The target is a GIY-YIG domain-containing protein from Rhodobacterales.

Target sequence: MSIYHLVIRSSQNCDMTHFVYIMASRPNGAIYIGRTRDLHSRVQHHRDGRSVHTAKYKIKTLVWFETHDDFDTSLRRERAIKRWRRAWKNQLIHTANPHWQDITIHIPV

Starting minibinder: MTEKEKYKYYYNKIIEVLKKKKIKFKEFKEKDSAMIKFEIDEKKYLINIAYEKINGKRKVTFFLSAKKDGSTSNRLSEEEVKELLKILEKYEQ

Folding the sequences together gives this model.
Amino acid sequence: MSIYHLVIRSSQNCDMTHFVYIMASRPNGAIYIGRTRDLHSRVQHHRDGRSVHTAKYKIKTLVWFETHDDFDTSLRRERAIKRWRRAWKNQLIHTANPHWQDITIHIPV
Amino acid sequence: MTEKEKYKYYYNKIIEVLKKKKIKFKEFKEKDSAMIKFEIDEKKYLINIAYEKINGKRKVTFFLSAKKDGSTSNRLSEEEVKELLKILEKYEQ
Repeated sequence: MSIYHLVIRSSQNCDMTHFVYIMASRPNGAIYIGRTRDLHSRVQHHRDGRSVHTAKYKIKTLVWFETHDDFDTSLRRERAIKRWRRAWKNQLIHTANPHWQDITIHIPV
Repeated sequence: MTEKEKYKYYYNKIIEVLKKKKIKFKEFKEKDSAMIKFEIDEKKYLINIAYEKINGKRKVTFFLSAKKDGSTSNRLSEEEVKELLKILEKYEQ
């Protein structure tokens, strides 16, 4: 059994999914950390320039996300990641997505 | 086991297994959290262990990130951490 199955759970397709996510302007560029219940819609809002901060810094690429079973866990995770040094945020992104590719196609349905 | 003891136990256990199996790794540690990056068969993984306050109580949480084409991170239960350790213990160079 591979380690990969621990990153992607087959049973995470539920109504209670909460996402913590990271958007970026370019590899190693400006980043935005957010939380949402509807990641597809939220990413589109950022791309459309409907968020002042991400529009200002041209932050339009989804580069990382994490699923959570409840609101409290997702909120605390978002807050924790926001407080990390930039180097830790970069390590998180680089490990999962070394080329900072857009991963919108991988958002669970 | 207290949550502080659980943090120390799993942190130390993960490091011990990585060393025993000669798995290449690098760690980044702060007061209440750690990141351990490790590599198996040229695939990189990151486990993040956090000791944080949730609803007024300190709890240990575990997160695993891995490369996939546009990959993700997932929170691990304690049972899933034990499963990860079993997988690592079986690893052959």

Every structure and every effect on binding described here is a computer prediction, with nothing measured.

The first trial puts alanine in place of both Leu46 and Lys68 of the starting binder, which serves as the reference, and the variant is predicted to bind more weakly. On the third strand, Ala46 still meets target Thr95 but no longer reaches Gln91. Ala68, in a loop, settles against target Tyr4 and Ile8, apparently without making up the loss.

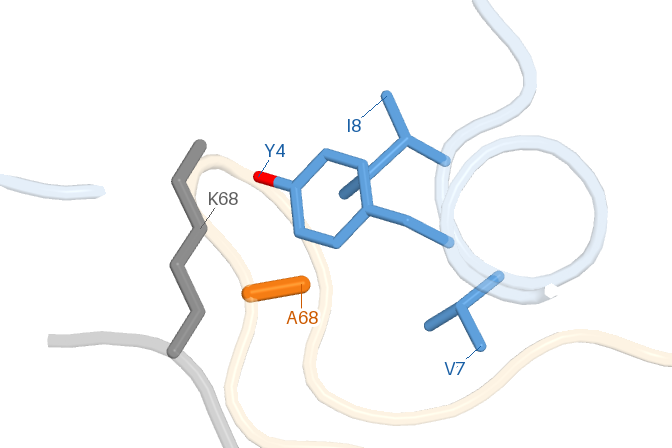
Alanine in place of binder Lys68, near target Tyr4, Val7 and Ile8, with the old side chain gray, the new one orange and target residues blue. Only one of the repeated predictions is pictured each time, with dashes for its possible hydrogen bonds; the text goes by what most predictions agree on, which may be fewer bonds.

With isoleucine in place of Lys29 and tryptophan in place of Phe63, predicted binding is weaker. Binder position 29 contributes little contact either way. On the fourth strand, the larger ring at 63 keeps target Arg77 but leaves Glu66 and His68 for Thr73 and Arg76. Binder Lys37 also loses its hydrogen bond to target Gln91.

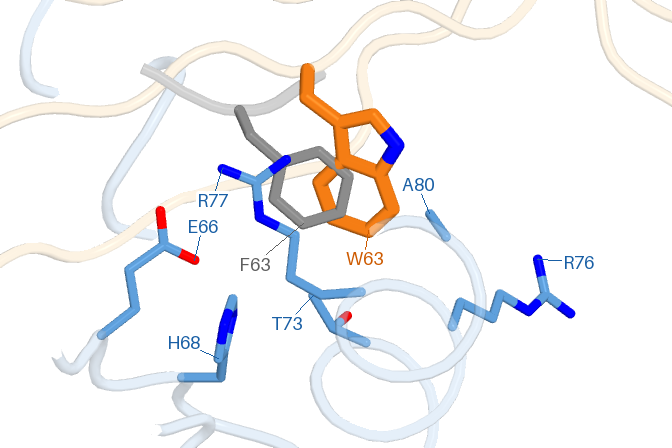
Tryptophan in place of binder Phe63, with target Glu66, His68, Thr73, Arg76, Arg77 and Ala80.

Tryptophan in place of Phe63, now paired with threonine in place of Arg75, is predicted to weaken binding. Thr75, on the binder's fifth strand, keeps a backbone hydrogen bond to target Arg9 but loses Thr73. The tryptophan again abandons target Glu66 and His68, suggesting that it is too large for the phenylalanine's niche.

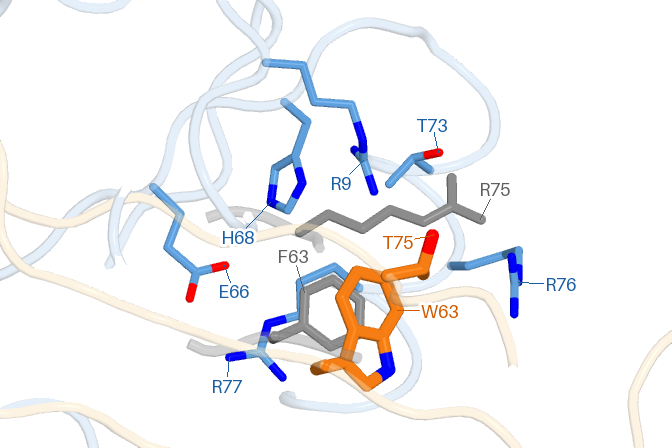
Tryptophan in place of binder Phe63 and threonine in place of Arg75, with target Arg9, Glu66, His68, Thr73, Arg76 and Arg77.

The next trial has tyrosine in place of Glu30, leucine in place of Tyr45, methionine in place of Glu80 and proline in place of Ile87. It is predicted to bind far more weakly, and its position on the target is too uncertain to assign contacts. The glutamates had formed salt bridges with target Arg85 and Arg9, while the other two residues lay against Ile3. Proline may also distort the binder's second helix.

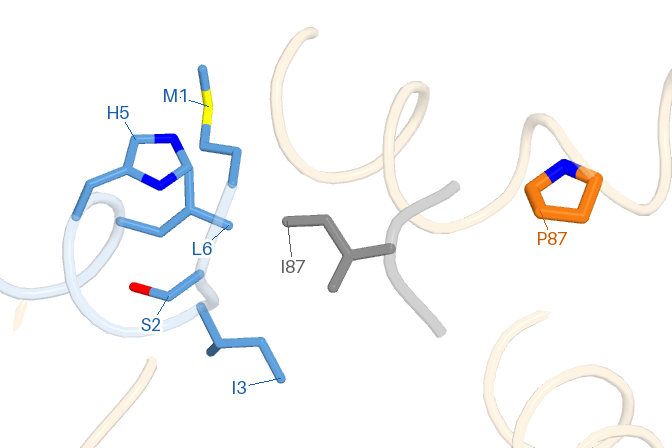
Proline in place of binder Ile87, overlaid on the reference pose, near target Met1, Ser2, Ile3, His5 and Leu6.

A binder with leucine in place of both Met35 and Ala66, valine in place of Thr72 and glutamate in place of Ile87 is predicted to bind more weakly. Leu66 and Val72 add contacts around target Val7 and Ile8, but Leu35 loses Trp84, and binder Lys37 and Leu46 lose their hold on the target's Gln91 helix. Glu87 puts a charge beside the target's hydrophobic Ile3, which may be costly.

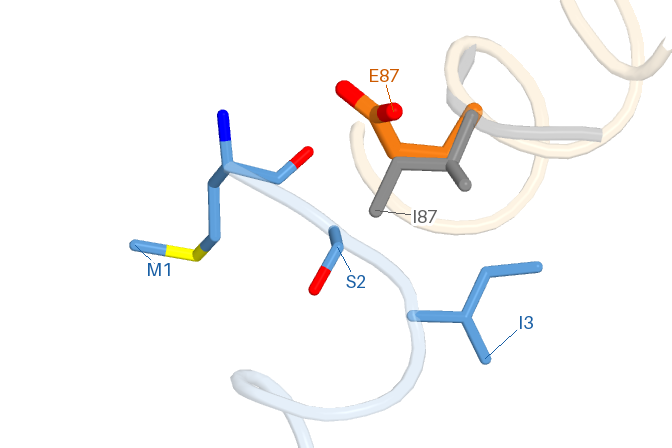
Glutamate in place of binder Ile87, with the old binder overlaid on the new pose, near target Met1, Ser2 and Ile3.

Threonine in place of Ser73 and valine in place of Glu83 give far weaker predicted binding, with no reliable placement of the binder. In the reference, Ser73 on the fifth strand rests against target Trp64 and hydrogen-bonds to Glu66, while helical Glu83 bonds to target His5. Valine cannot make that bond, and threonine's extra methyl may crowd a snug site.

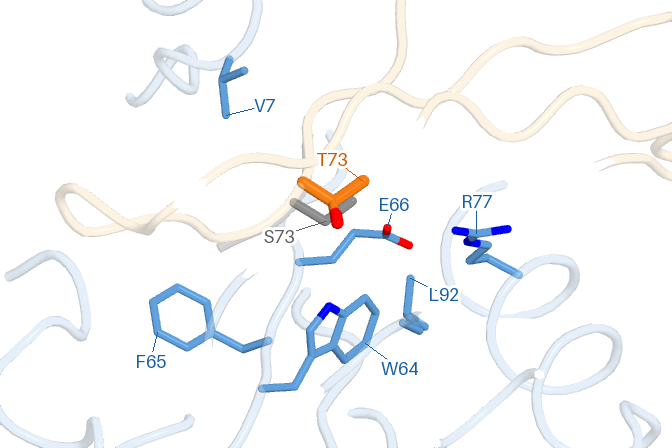
Threonine in place of binder Ser73, near target Val7, Trp64, Phe65, Glu66, Arg77 and Leu92.

With valine in place of Ile54 and phenylalanine in place of Glu80, the binder is predicted to hold more weakly. Val54 still touches target Arg76. Phe80 trades the salt bridge to target Arg9 for packing along Leu6, Arg9 and Ser10, and binder Asn74 loses its hydrogen bond to the backbone of target Leu6. Either substitution could be responsible.

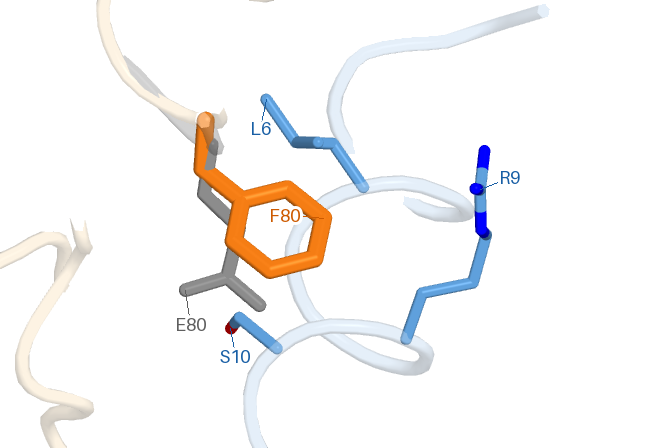
Phenylalanine in place of binder Glu80, with target Leu6, Arg9 and Ser10.

Phenylalanine in place of Tyr45, together with glycine in place of Ala66, is predicted to bind more tightly, and both enter the reference. On the third strand, Phe45 extends its contact from target Ile3 to Tyr4 and Val7. Gly66, on the next strand, only grazes target Val7, and binder Phe38 now reaches target Ile3. Shedding a hydroxyl and a methyl may let the sheet sit closer to this largely nonpolar helix.

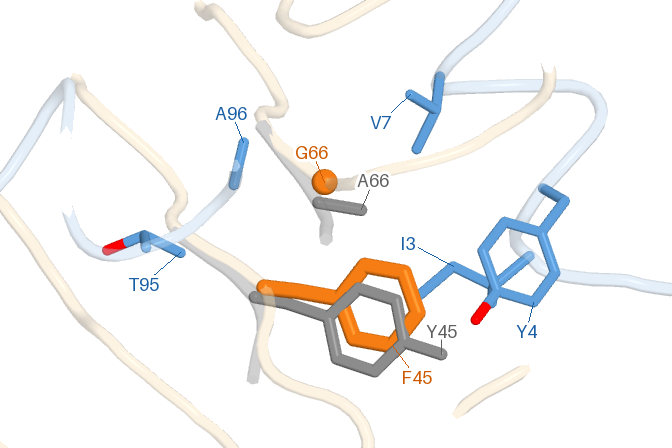
Phenylalanine in place of binder Tyr45 and glycine in place of Ala66, with target Ile3, Tyr4, Val7, Thr95 and Ala96.

Glutamine in place of Lys44 and leucine in place of Lys68 leave predicted binding about the same, and neither is kept. Binder position 44 stays at the fringe, near target Thr95. Leu68 covers target Tyr4 and Ile8 much as the lysine did.

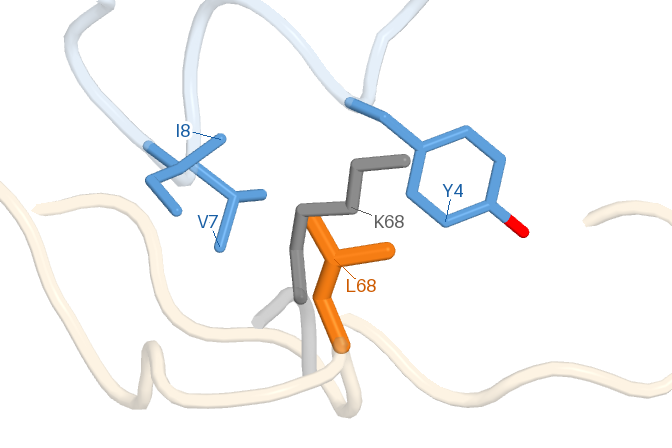
Leucine in place of binder Lys68, with target Tyr4, Val7 and Ile8.

Another trial combines tyrosine in place of Phe28, leucine in place of Glu30, glycine in place of Ala34 and glutamine in place of Asn55. Binding is predicted to be weaker. On the first strand, Tyr28 adds a hydrogen bond to target Gln91, while Leu30 gains Trp84 but gives up the salt bridge to Arg85, a plausible cost. Binder positions 34 and 55 make little contact, though glycine may loosen the second strand.

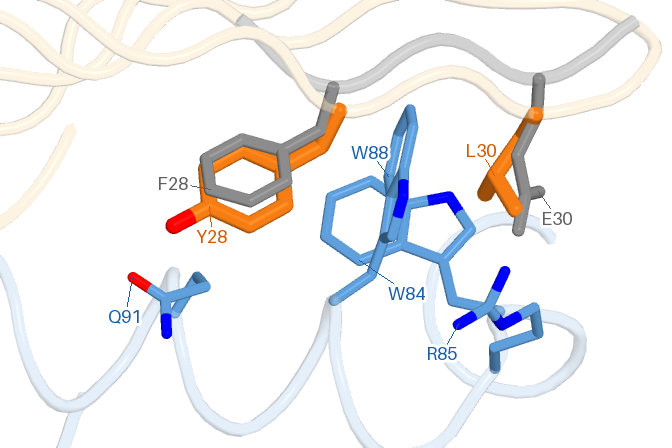
Leucine in place of binder Glu30 and tyrosine in place of Phe28, with target Trp84, Arg85, Trp88 and Gln91.

With glutamate in place of Ser33, tyrosine in place of Phe63, methionine in place of Lys68 and phenylalanine in place of Thr72, the design is predicted to bind more tightly and becomes the reference. Glu33, on the second strand, keeps target Trp88 and is long enough to hydrogen-bond to Trp84. Tyr63 adds target His68 to its contacts with Glu66 and Arg77. Met68 withdraws from target Tyr4 and Ile8, and Phe72 exchanges a bond to the backbone of target Phe65 for contact with Val7. The gain cannot be assigned to any one substitution.

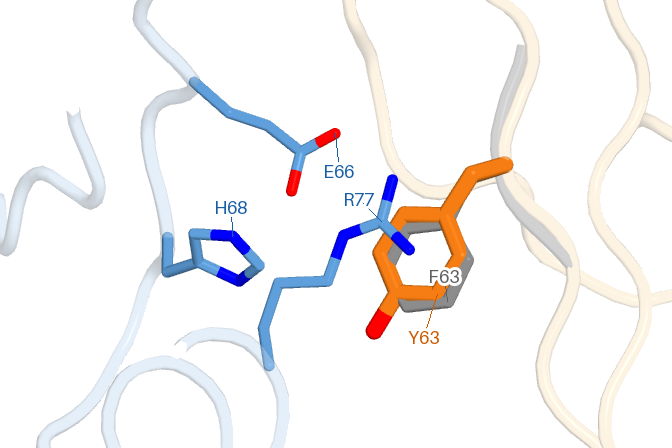
Tyrosine in place of binder Phe63, with target Glu66, His68 and Arg77.

Methionine in place of Lys29, aspartate in place of Glu33, lysine in place of Ser73 and alanine in place of Leu84 make predicted binding far weaker. Met29 remains peripheral, but the shorter Asp33 loses the hydrogen bond to target Trp84. Lys73 leaves the site at target Trp64 and Glu66, again suggesting little room there. Ala84, in the second helix, loses most contact with target Ile3 and Leu6.

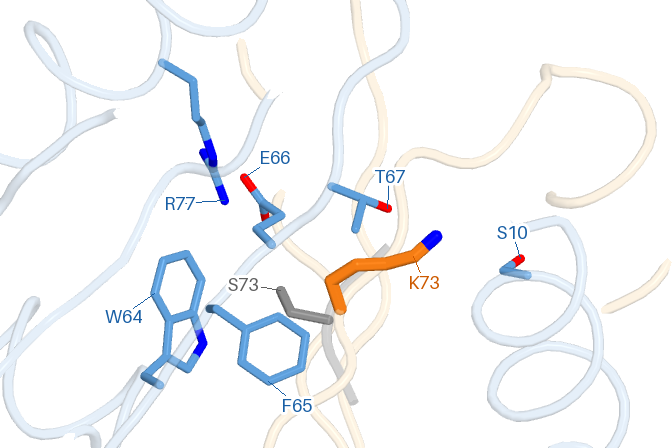
Lysine in place of binder Ser73, with target Ser10, Trp64, Phe65, Glu66, Thr67 and Arg77.

A variant with lysine in place of Ala34 and isoleucine in place of Leu46 is predicted to bind more weakly. Lys34 only brushes target Trp88. Ile46 keeps target Thr95 but shifts from Leu92 to polar Gln91, perhaps a poorer match for a hydrocarbon side chain. The salt bridge to target Arg9 passes from binder Glu80 to Glu83.

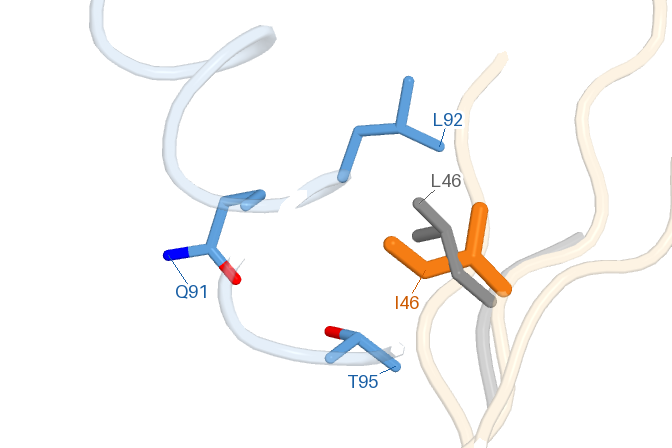
Isoleucine in place of binder Leu46, with target Gln91, Leu92 and Thr95.

Far weaker binding is predicted for isoleucine in place of Glu33 with methionine in place of Gly66. Ile33 touches target Trp84 and Trp88 but cannot hydrogen-bond. Met66 presses into target Tyr4, Val7 and Ile8, and the pose moves, separating binder Lys37 from target Gln91 and binder Leu46 from target Leu92. As with leucine earlier, bulk at 66 may wedge the partners out of alignment.

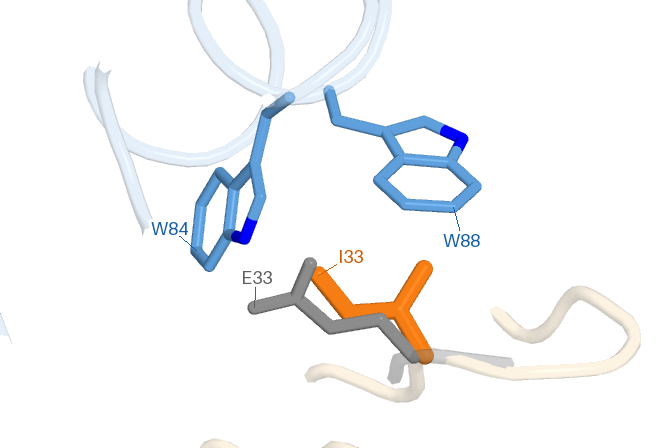
Isoleucine in place of binder Glu33, with the old binder overlaid on the new pose, near target Trp84 and Trp88.

Leucine in place of Met35 and tryptophan in place of Glu80 are predicted to tighten binding, and both are carried forward. Leu35 preserves the contacts with target Trp84 and Trp88. Trp80 gives up the salt bridge but spreads across target Met1, Leu6, Arg9 and Ser10. Its broad ring may bury enough surface to compensate, reaching Met1 as the earlier phenylalanine did not.

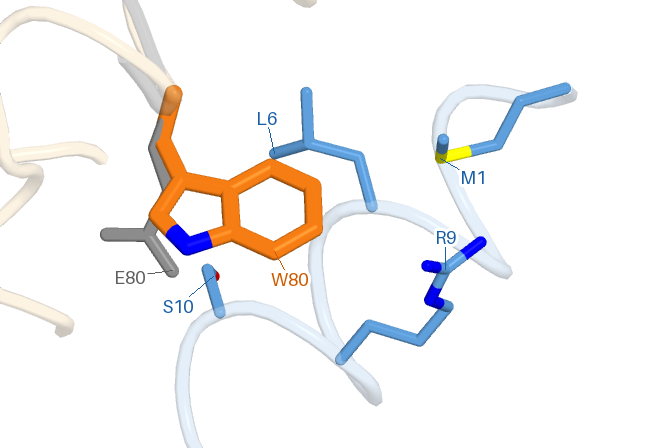
Tryptophan in place of binder Glu80, with target Met1, Leu6, Arg9 and Ser10.

With valine in place of both Phe28 and Met68, leucine in place of Lys67 and threonine in place of Ile87, the design is predicted to bind more weakly. Leu67 and Val68 keep target Pro98 and Tyr4 respectively, but the smaller Val28 loses target Gln91. Thr87 hydrogen-bonds to the backbone of target Met1 yet loses Leu6, so reduced hydrophobic coverage may explain the decline.

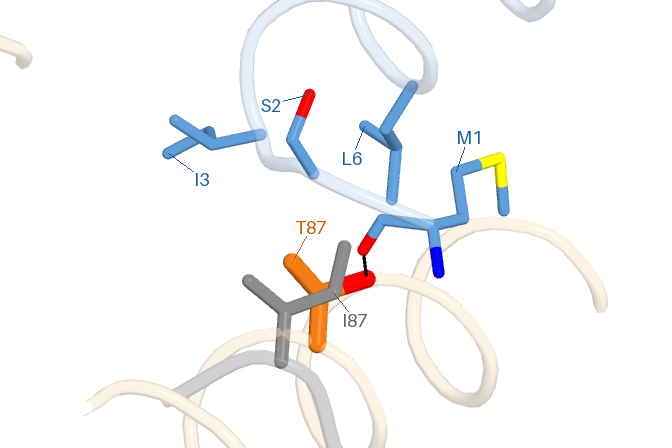
Threonine in place of binder Ile87, with target Met1, Ser2, Ile3 and Leu6.

The best design carries Glu33, Leu35, Phe45, Tyr63, Gly66, Met68, Phe72 and Trp80. It has a confidently modelled interface and is predicted to bind far more tightly than the starting binder.

Final sequence: MTEKEKYKYYYNKIIEVLKKKKIKFKEFKEKDEALIKFEIDEKKFLINIAYEKINGKRKVTFYLSGKMDGSFSNRLSEEWVKELLKILEKYEQ

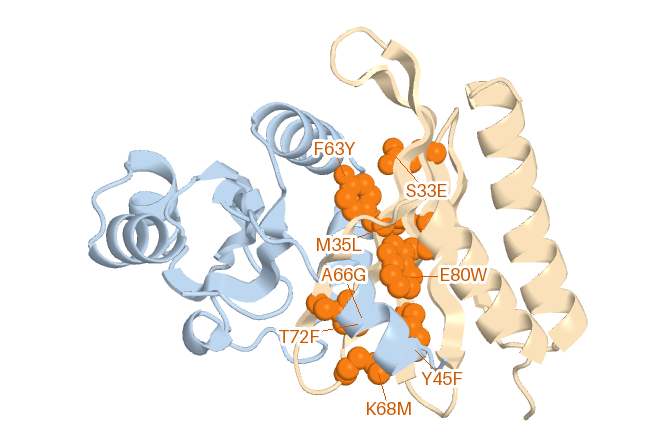
The final complex, with the target pale blue, the binder pale orange and side chains that differ from the start as orange spheres.

Because substitutions came in groups, preferences at single positions are inferences. The predictions favor hydrophobic cover for the target's N-terminal helix, from binder Phe45, Phe72, Trp80, Leu84 and Ile87. Around target Trp84 and Trp88 they favor binder Phe28 and Leu35, plus glutamates at 30 and 33 that bond to target Arg85 and Trp84. Binder Leu46 suits target Leu92 and Thr95, with binder Lys37 bonding to nearby Gln91. At the target's Glu66 strand, they favor a small serine at binder position 73 and a ring no larger than tyrosine at 63. They disfavor bulk at binder positions 66 and 73, loss of the glutamates at 30 and 33, smaller side chains at 28, 46 and 84, and proline or polar residues at 87.